Q: Which surface of the target does this nanobody cover? The target is an endonuclease from Caudoviricetes, possibly one domain of it.

Target: MLELIQDARNREPNCALYLYYIPRESLYYIADHHLKVKMPDGSWKEHLRYIDCFNPSNTYARSLDMFKVDRWQVLTASEAREFYETGNLPL

Starting nanobody: QVQLQESGGGLVQAGGSLRLSCVASGRTSDFDIDVWFRQAPGKERKFVAAIYRAGTLYAESVKGRFTISRDNAKNTVHLQMNSLKPEDTAVYYCHSFDLDTARSYWGKGTQVTVSS

This is the structural model for those sequences.
């Protein structure tokens, strides 16, 4: 997941980022990607906080290592706009 | 500062129709997802329908009965509600999510009451 976020930042720096979940074709706004949560073992793990763009009462937090990266894409603001306008992913 | 105002609610008999409108003012972007929600007394707010440039989405409970549409010239979203049932009784809220700013805006709601 960190690599996907960094790749999106390299394509379009300083923009909002989005998650796309391929199996359900759902779009989420990344509200926070520097959220650190203290684990029971005393370590800190980074989490994504993300919001369903079509039902914003649904908000989620998940540790970066729990993402199955073959099921997810990280989109830039321009890529999310293209999906909004066409229904198609640019990649 | 986007402001949303719903209208078109009221009392209707079962099997009847209503058309809700949501007028937006103060928009600076055309990059938004517009959604109708409803909330029955003592229950959680539930998704009804969404419209965005590439398409629409409906809750299963309203599919085939309700139609969401957008009039871009008037900056207005409509919800056409046909074959109304008593279980459709709720306060209906319009919501707009601006994808450029990641901000949410809510209307104040309009009451729909369906009598048997």
């Amino acid at each position: 997941m960190l690599e996907l976020i960094q790749d999106a930042r390299n394509r379009e720096p300083n923009c909002a980022l989005y998650l796309y979940y391929i199996p359900r074709e759902s779009l989420y706004y990344i509200a926070d990607h520097h959220l650190k949560v203290k684990m029971p073992d005393g370590s800190w793990k980074e989490h994504l906080r993300y919001i369903d763009c079509f039902n914003p009462s649904n908000t989620y937090a998940r540790s970066l290592d729990m993402f199955k990266v073959d099921r997810w894409q990280v989109l830039t603001a321009s890529e999310a706009r293209e999906f909004y306008e066409t229904g198609n992913l640019p990649l | 500062q986007v402001q949303l105002q719903e209208s078109g609610g009221g009392l209707v008999q079962a099997g009847g129709s209503l058309r809700l409108s949501c007028v937006a003012s103060g928009r600076t972007s055309d990059f938004d997802i517009d959604v109708w929600f409803r909330q029955a007394p003592g229950k959680e707010r539930k998704f009804v329908a969404a419209i965005y440039r590439a398409g629409t989405l409906y809750a299963e409970s309203v599919k085939g009965r309700f139609t969401i549409s957008r009039d871009n010239a008037k900056n207005t979203v409509h919800l056409q509600m046909n074959s109304l049932k008593p279980e459709d009784t709720a306060v209906y809220y319009c919501h707009s999510f601006d994808l450029d700013t990641a901000r949410s805006y809510w209307g104040k709601g309009t009451q729909v009451t369906v009598s048997s």

A: It covers a helix carrying the target's Arg81, Tyr84 and Glu85, a loop running from Cys53 to Pro56, and the strand residues Tyr18 and Tyr29. All structures and outcomes here are computed predictions, with no binding measurements behind them.

Q: Take the starting nanobody as the baseline. If it acquires Leu99→Tyr in CDR3, which way is binding predicted to move?

A: Downward, most likely. Leu99 nestles among the target's Tyr18, Cys53 and Tyr84, and its backbone hydrogen-bonds to Tyr18. The mutant cannot be placed reliably, perhaps because a rigid ring is too bulky for that space.

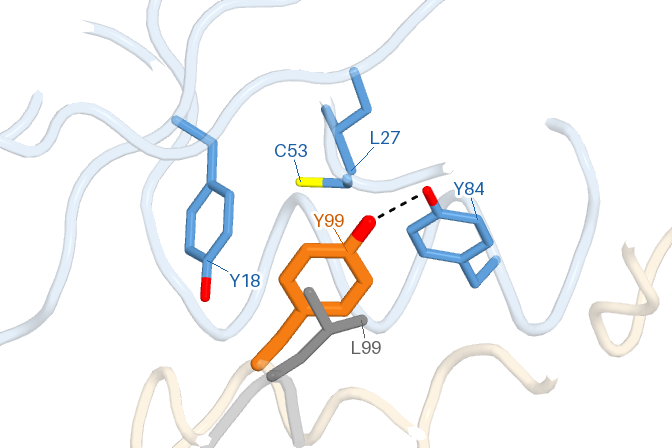
Leu99→Tyr, with the old side chain in gray, the new one in orange, and target Tyr18, Leu27, Cys53 and Tyr84 in blue. These views use one predicted model apiece and draw its polar contacts as dashes; some don't hold up in repeat predictions, and the text doesn't count them.

Q: Does Ala54→Asn, in CDR2, weaken binding?

A: Yes, it is predicted to. The binder's Ala54 touches target Thr86 and shares a backbone-to-backbone hydrogen bond with target Tyr84. Such a close approach may leave little room for a larger side chain, though the mutant's position is too uncertain to tell.

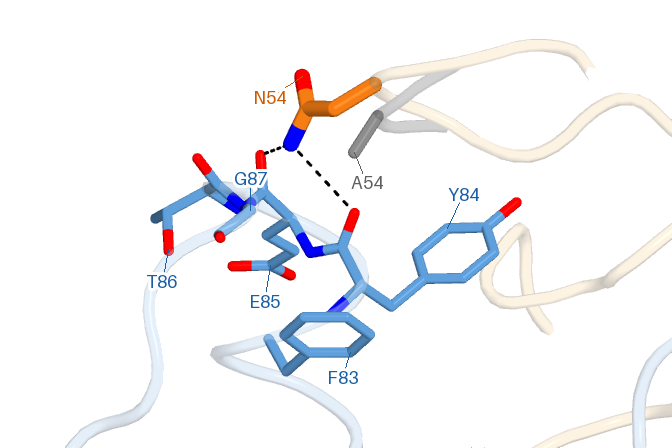
Ala54→Asn beside target residues Phe83 through Gly87.

Q: Is the Ile33→Ala mutant, in CDR1, going to bind worse?

A: Yes, worse, by the prediction. Ile33 rests against the target's Cys53, Phe54 and Tyr84, bridging loop and helix. No dependable arrangement emerges with alanine, which is probably too short to fill this hydrophobic site.

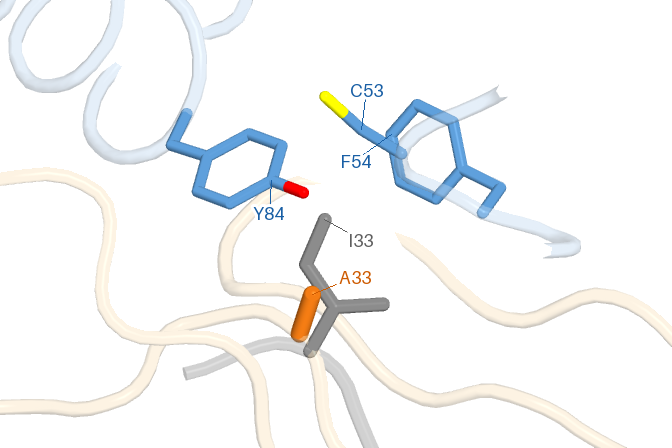
Ile33→Ala with target Cys53, Phe54 and Tyr84.

Q: Is the binder improved by Ile33→Glu?

A: It appears not; predicted binding worsens, and the mutant's contacts are unresolved. Glutamate would put a charge where isoleucine meets two aromatic rings and a cysteine on the target, and burying it there is likely costly.

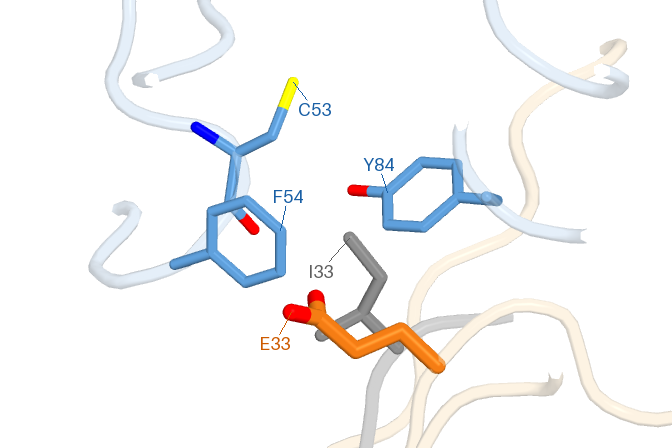
Ile33→Glu beside target Cys53, Phe54 and Tyr84.

Q: Suppose the baseline takes both Asp32→His in CDR1 and Phe97→Tyr in CDR3. Where does binding go?

A: Downward, the prediction says. Asp32 hydrogen-bonds through its backbone to target Tyr84, while Phe97 lies against target Tyr29 and Cys53. The double mutant has no trustworthy placement, and neither change can be singled out.

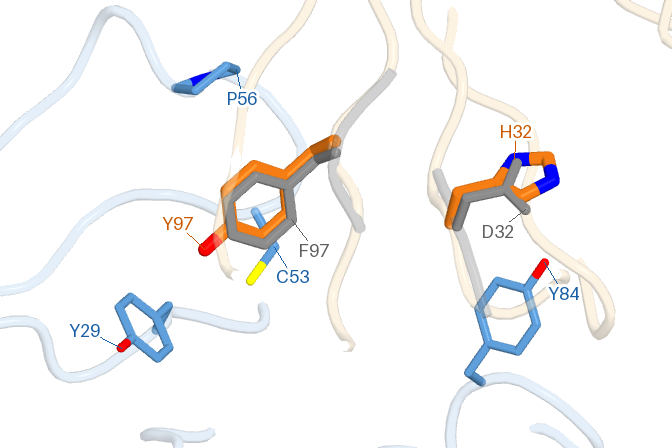
Asp32→His and Phe97→Tyr with target Tyr29, Cys53, Pro56 and Tyr84.

Q: Does Ile33→Tyr weaken binding?

A: Yes, it is expected to, and how the mutant sits is unclear. With alanine, glutamate and tyrosine all falling short, the site between target Cys53, Phe54 and Tyr84 seems to suit a medium-sized nonpolar side chain. The starting nanobody remains the baseline.

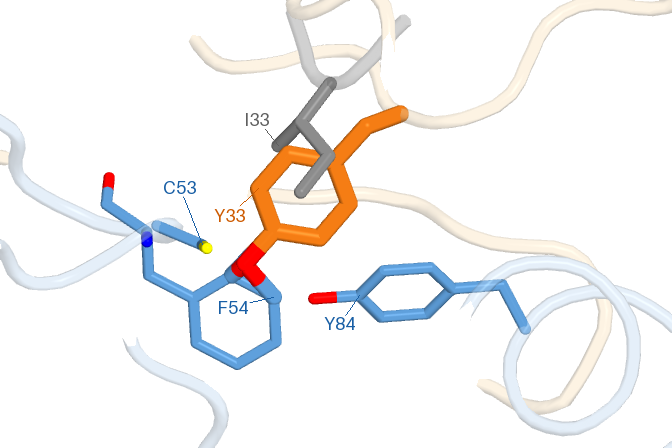
Ile33→Tyr among target Cys53, Phe54 and Tyr84.

Q: Is the Phe31→Tyr mutant, in CDR1, going to bind worse?

A: No, it is predicted to bind far better, and it becomes the baseline. Phe31 leans on the target's Ala80, Arg81 and Tyr84. Tyrosine keeps the latter two and reaches target Glu85 with a hydrogen bond, a plausible source of the gain, since its hydroxyl suits a carboxylate. Elsewhere, Tyr52 picks up target Phe83 and Leu99 picks up target Ala80, while Asp30 loses its salt bridge to target Arg81.

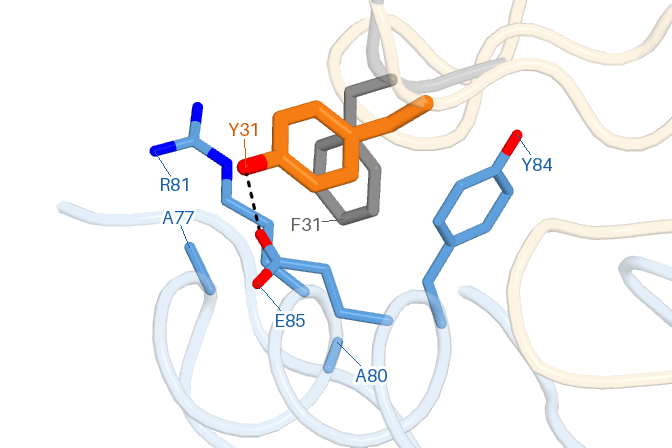
Phe31→Tyr with target Ala80, Arg81, Tyr84 and Glu85.

Q: Is this baseline improved by Asp32→Val together with Ser104→Thr in CDR3?

A: It appears not; computed binding worsens sharply. Val32 keeps the backbone bond to target Tyr84. Ser104 only grazes target Pro56, and threonine finds no consistent partner. Tyr52 loses target Phe83, Phe97 trades target Pro56 for Tyr29, and the binder's Trp106 now meets Pro56. These shifts don't clearly explain so large a drop.

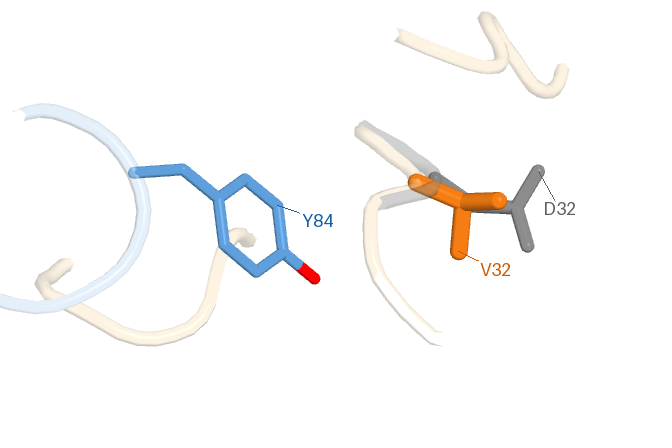
Asp32→Val beside target Tyr84.

Q: If the baseline acquires Asp32→Trp along with Leu57→Lys in CDR2, which way does binding move?

A: Upward, by the prediction, so both changes are carried forward. Trp32 makes the same backbone bond to target Tyr84. Lys57 preserves leucine's contact with target Phe54 and adds a hydrogen bond to the backbone of target Glu25. Lysine's hydrocarbon stem and charged tip suit that double role, but the credit belongs to the pair.

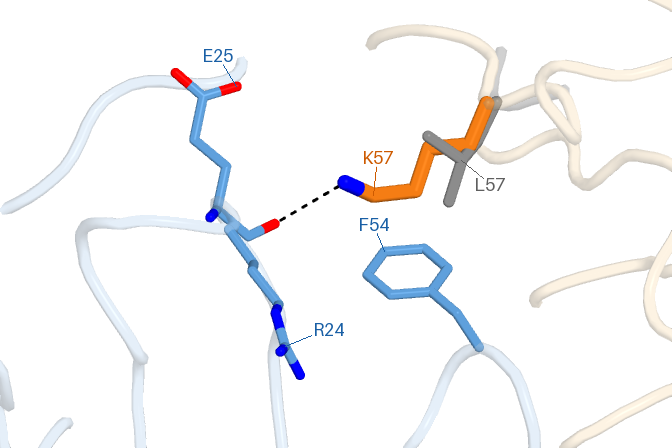
Leu57→Lys with target Arg24, Glu25 and Phe54.

Q: Does Trp32→Val, combined with Arg53→Glu in CDR2, weaken binding?

A: Yes, modelled binding falls. Val32 retains the backbone bond to target Tyr84, and the binder's Asp30 adds one. Glu53 still touches target Tyr84 and Glu85, but arginine's salt bridge to Glu85 is gone. The neighboring glutamates may repel each other, though losing tryptophan could also matter.

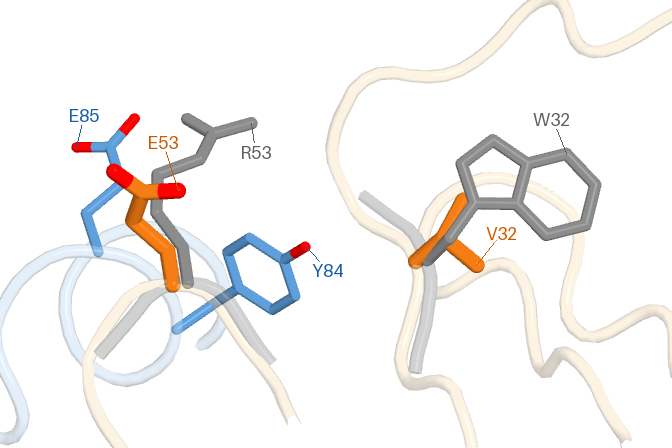
Trp32→Val and Arg53→Glu with target Tyr84 and Glu85.

Q: Is the Ala54→Phe mutant going to bind worse?

A: Yes, far worse in the prediction. Like alanine, the new residue touches target Glu85 and Thr86, but the backbone bond to target Tyr84 disappears. Ile33 also loses Tyr84, Arg53 loses its salt bridge, and Phe97 moves from target Pro56 to Tyr18 and Tyr29. Extra bulk probably pushes CDR2 out of position, which fits the asparagine result too.

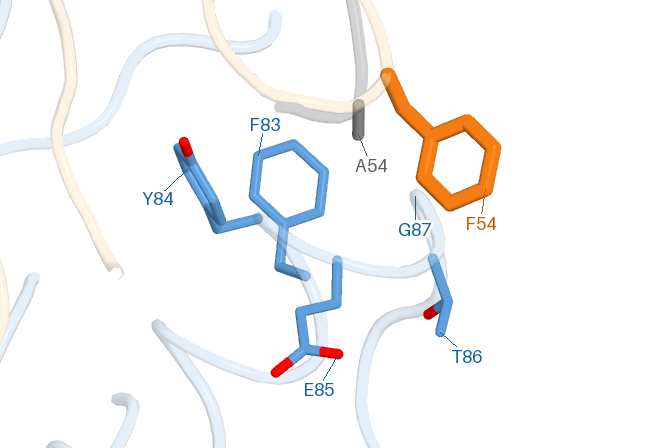
Ala54→Phe beside target residues Phe83 through Gly87.

Q: Is the binder improved by Ile33→Thr with Phe97→Ile?

A: It appears not; predicted binding is much worse, with no credible docking arrangement. In the baseline, Ile33 meets target Cys53, Phe54 and Tyr84, and Phe97 meets target Cys53 and Pro56. Shrinking both may loosen the hydrophobic fit around that loop, although their separate effects are unknown.

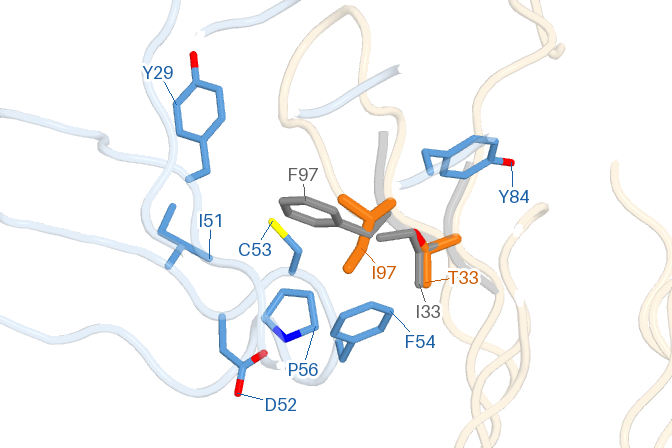
Ile33→Thr and Phe97→Ile laid onto the baseline's pose, with target residues including Cys53, Phe54, Pro56 and Tyr84.

Q: If the baseline now takes the reversal Tyr31→Phe, where does binding go?

A: Downward is the expectation. The hydrogen bond to target Glu85 vanishes, and the ring again touches target Ala80. The binder's Asp30 regains its salt bridge to target Arg81 and bonds through its backbone to Tyr84, but also sits near the like-charged Glu85. Leu99 no longer rests against target Tyr18. The hydroxyl thus seems useful in both backgrounds.

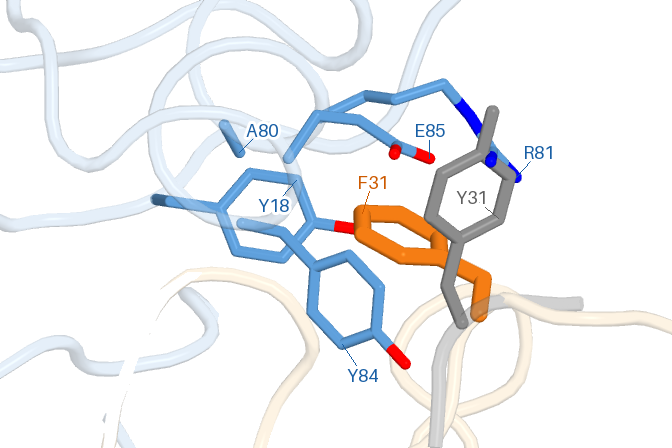
Tyr31→Phe with target Tyr18, Ala80, Arg81, Tyr84 and Glu85.

Q: Does Trp32→Asn weaken binding?

A: Yes, according to the prediction. The backbone bond to target Tyr84 survives, while the binder's Val35 gains target Phe54 and Phe97 loses target Pro56. The contact at position 32 doesn't explain the decline; tryptophan may help indirectly by shaping CDR1.

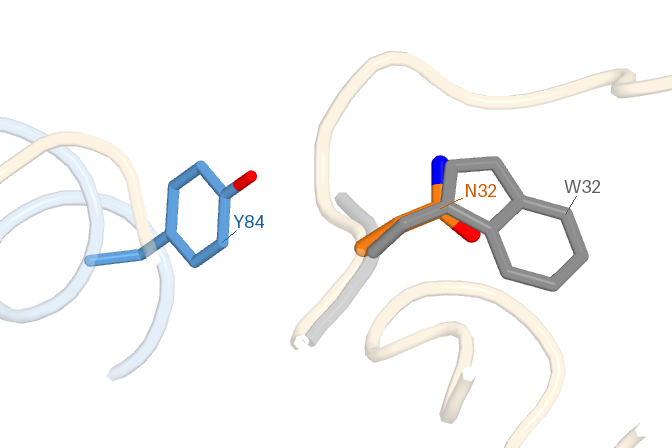
Trp32→Asn beside target Tyr84.

Q: Is the Tyr31→Ile mutant going to bind worse?

A: Yes, it is computed to be far worse. Isoleucine still touches target Arg81 and Tyr84 but loses Glu85 entirely. Asp30 recovers its salt bridge to Arg81, Val35 meets target Phe54, and Phe97 swaps target Pro56 for Tyr29. Since phenylalanine costs less here, the aromatic ring probably matters as well as the hydroxyl.

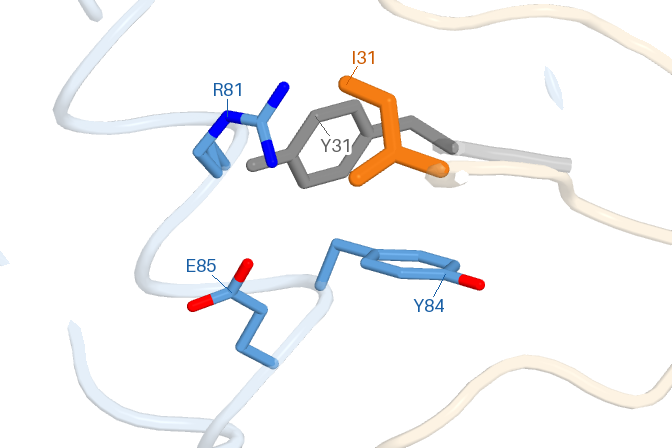
Tyr31→Ile with target Arg81, Tyr84 and Glu85.

Q: Is the binder improved by Arg53→Asn?

A: It appears so; predicted binding rises, and this mutant becomes the baseline. Asn53 stays against target Tyr84 and Glu85, replacing the salt bridge with a hydrogen bond to Glu85, while Tyr31 loses its own hydrogen bond to that residue. The contacts alone don't account for the gain, but a compact neutral donor may fit here more easily than a long, flexible arginine.

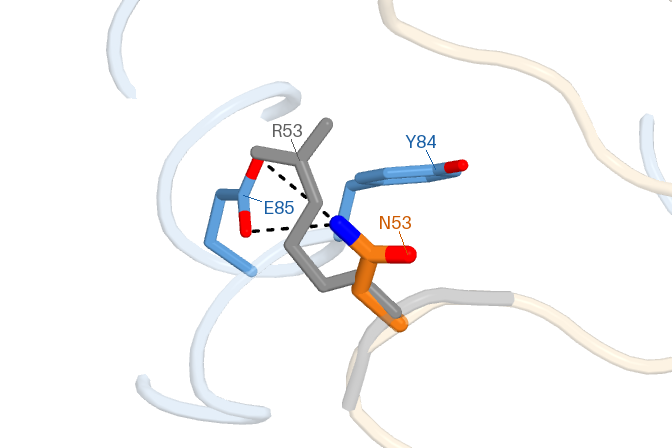
Arg53→Asn with target Tyr84 and Glu85.

Q: Which design comes out best overall?

A: The one carrying Phe31→Tyr, Asp32→Trp, Arg53→Asn and Leu57→Lys. It is predicted to bind far better than the starting nanobody, and its interface is modelled with confidence.

Its sequence: QVQLQESGGGLVQAGGSLRLSCVASGRTSDYWIDVWFRQAPGKERKFVAAIYNAGTKYAESVKGRFTISRDNAKNTVHLQMNSLKPEDTAVYYCHSFDLDTARSYWGKGTQVTVSS

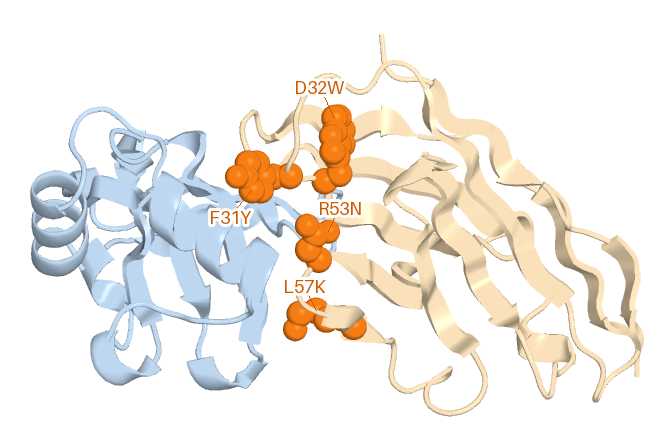
The whole final complex, with the target in pale blue, the binder in pale orange, and side chains that differ from the start as orange spheres.

Q: So what does this target want from a binder?

A: The predictions favor a snug hydrophobic fit around target Tyr84, Cys53 and Phe54, supplied by the binder's Ile33, Tyr52, Phe97 and Leu99. They also favor a small residue at binder position 54, where alanine allows a backbone bond to the helix.

Near target Glu85, they prefer tyrosine at binder position 31 and a neutral hydrogen-bond donor, asparagine, at 53, although the best design does without Tyr31's hydrogen bond. Trp32 and Lys57 are favored as a pair, with lysine reaching the backbone of target Arg24 and Glu25 in that design. Asp100 supplies a salt bridge to target Arg81.

They argue against extra bulk at binder positions 54 and 99, a tiny, charged or aromatic replacement for Ile33, losing the ring at 31, and trading Trp32 for asparagine. An acid at binder position 53 also looks unfavorable, though that evidence comes only from a double mutant.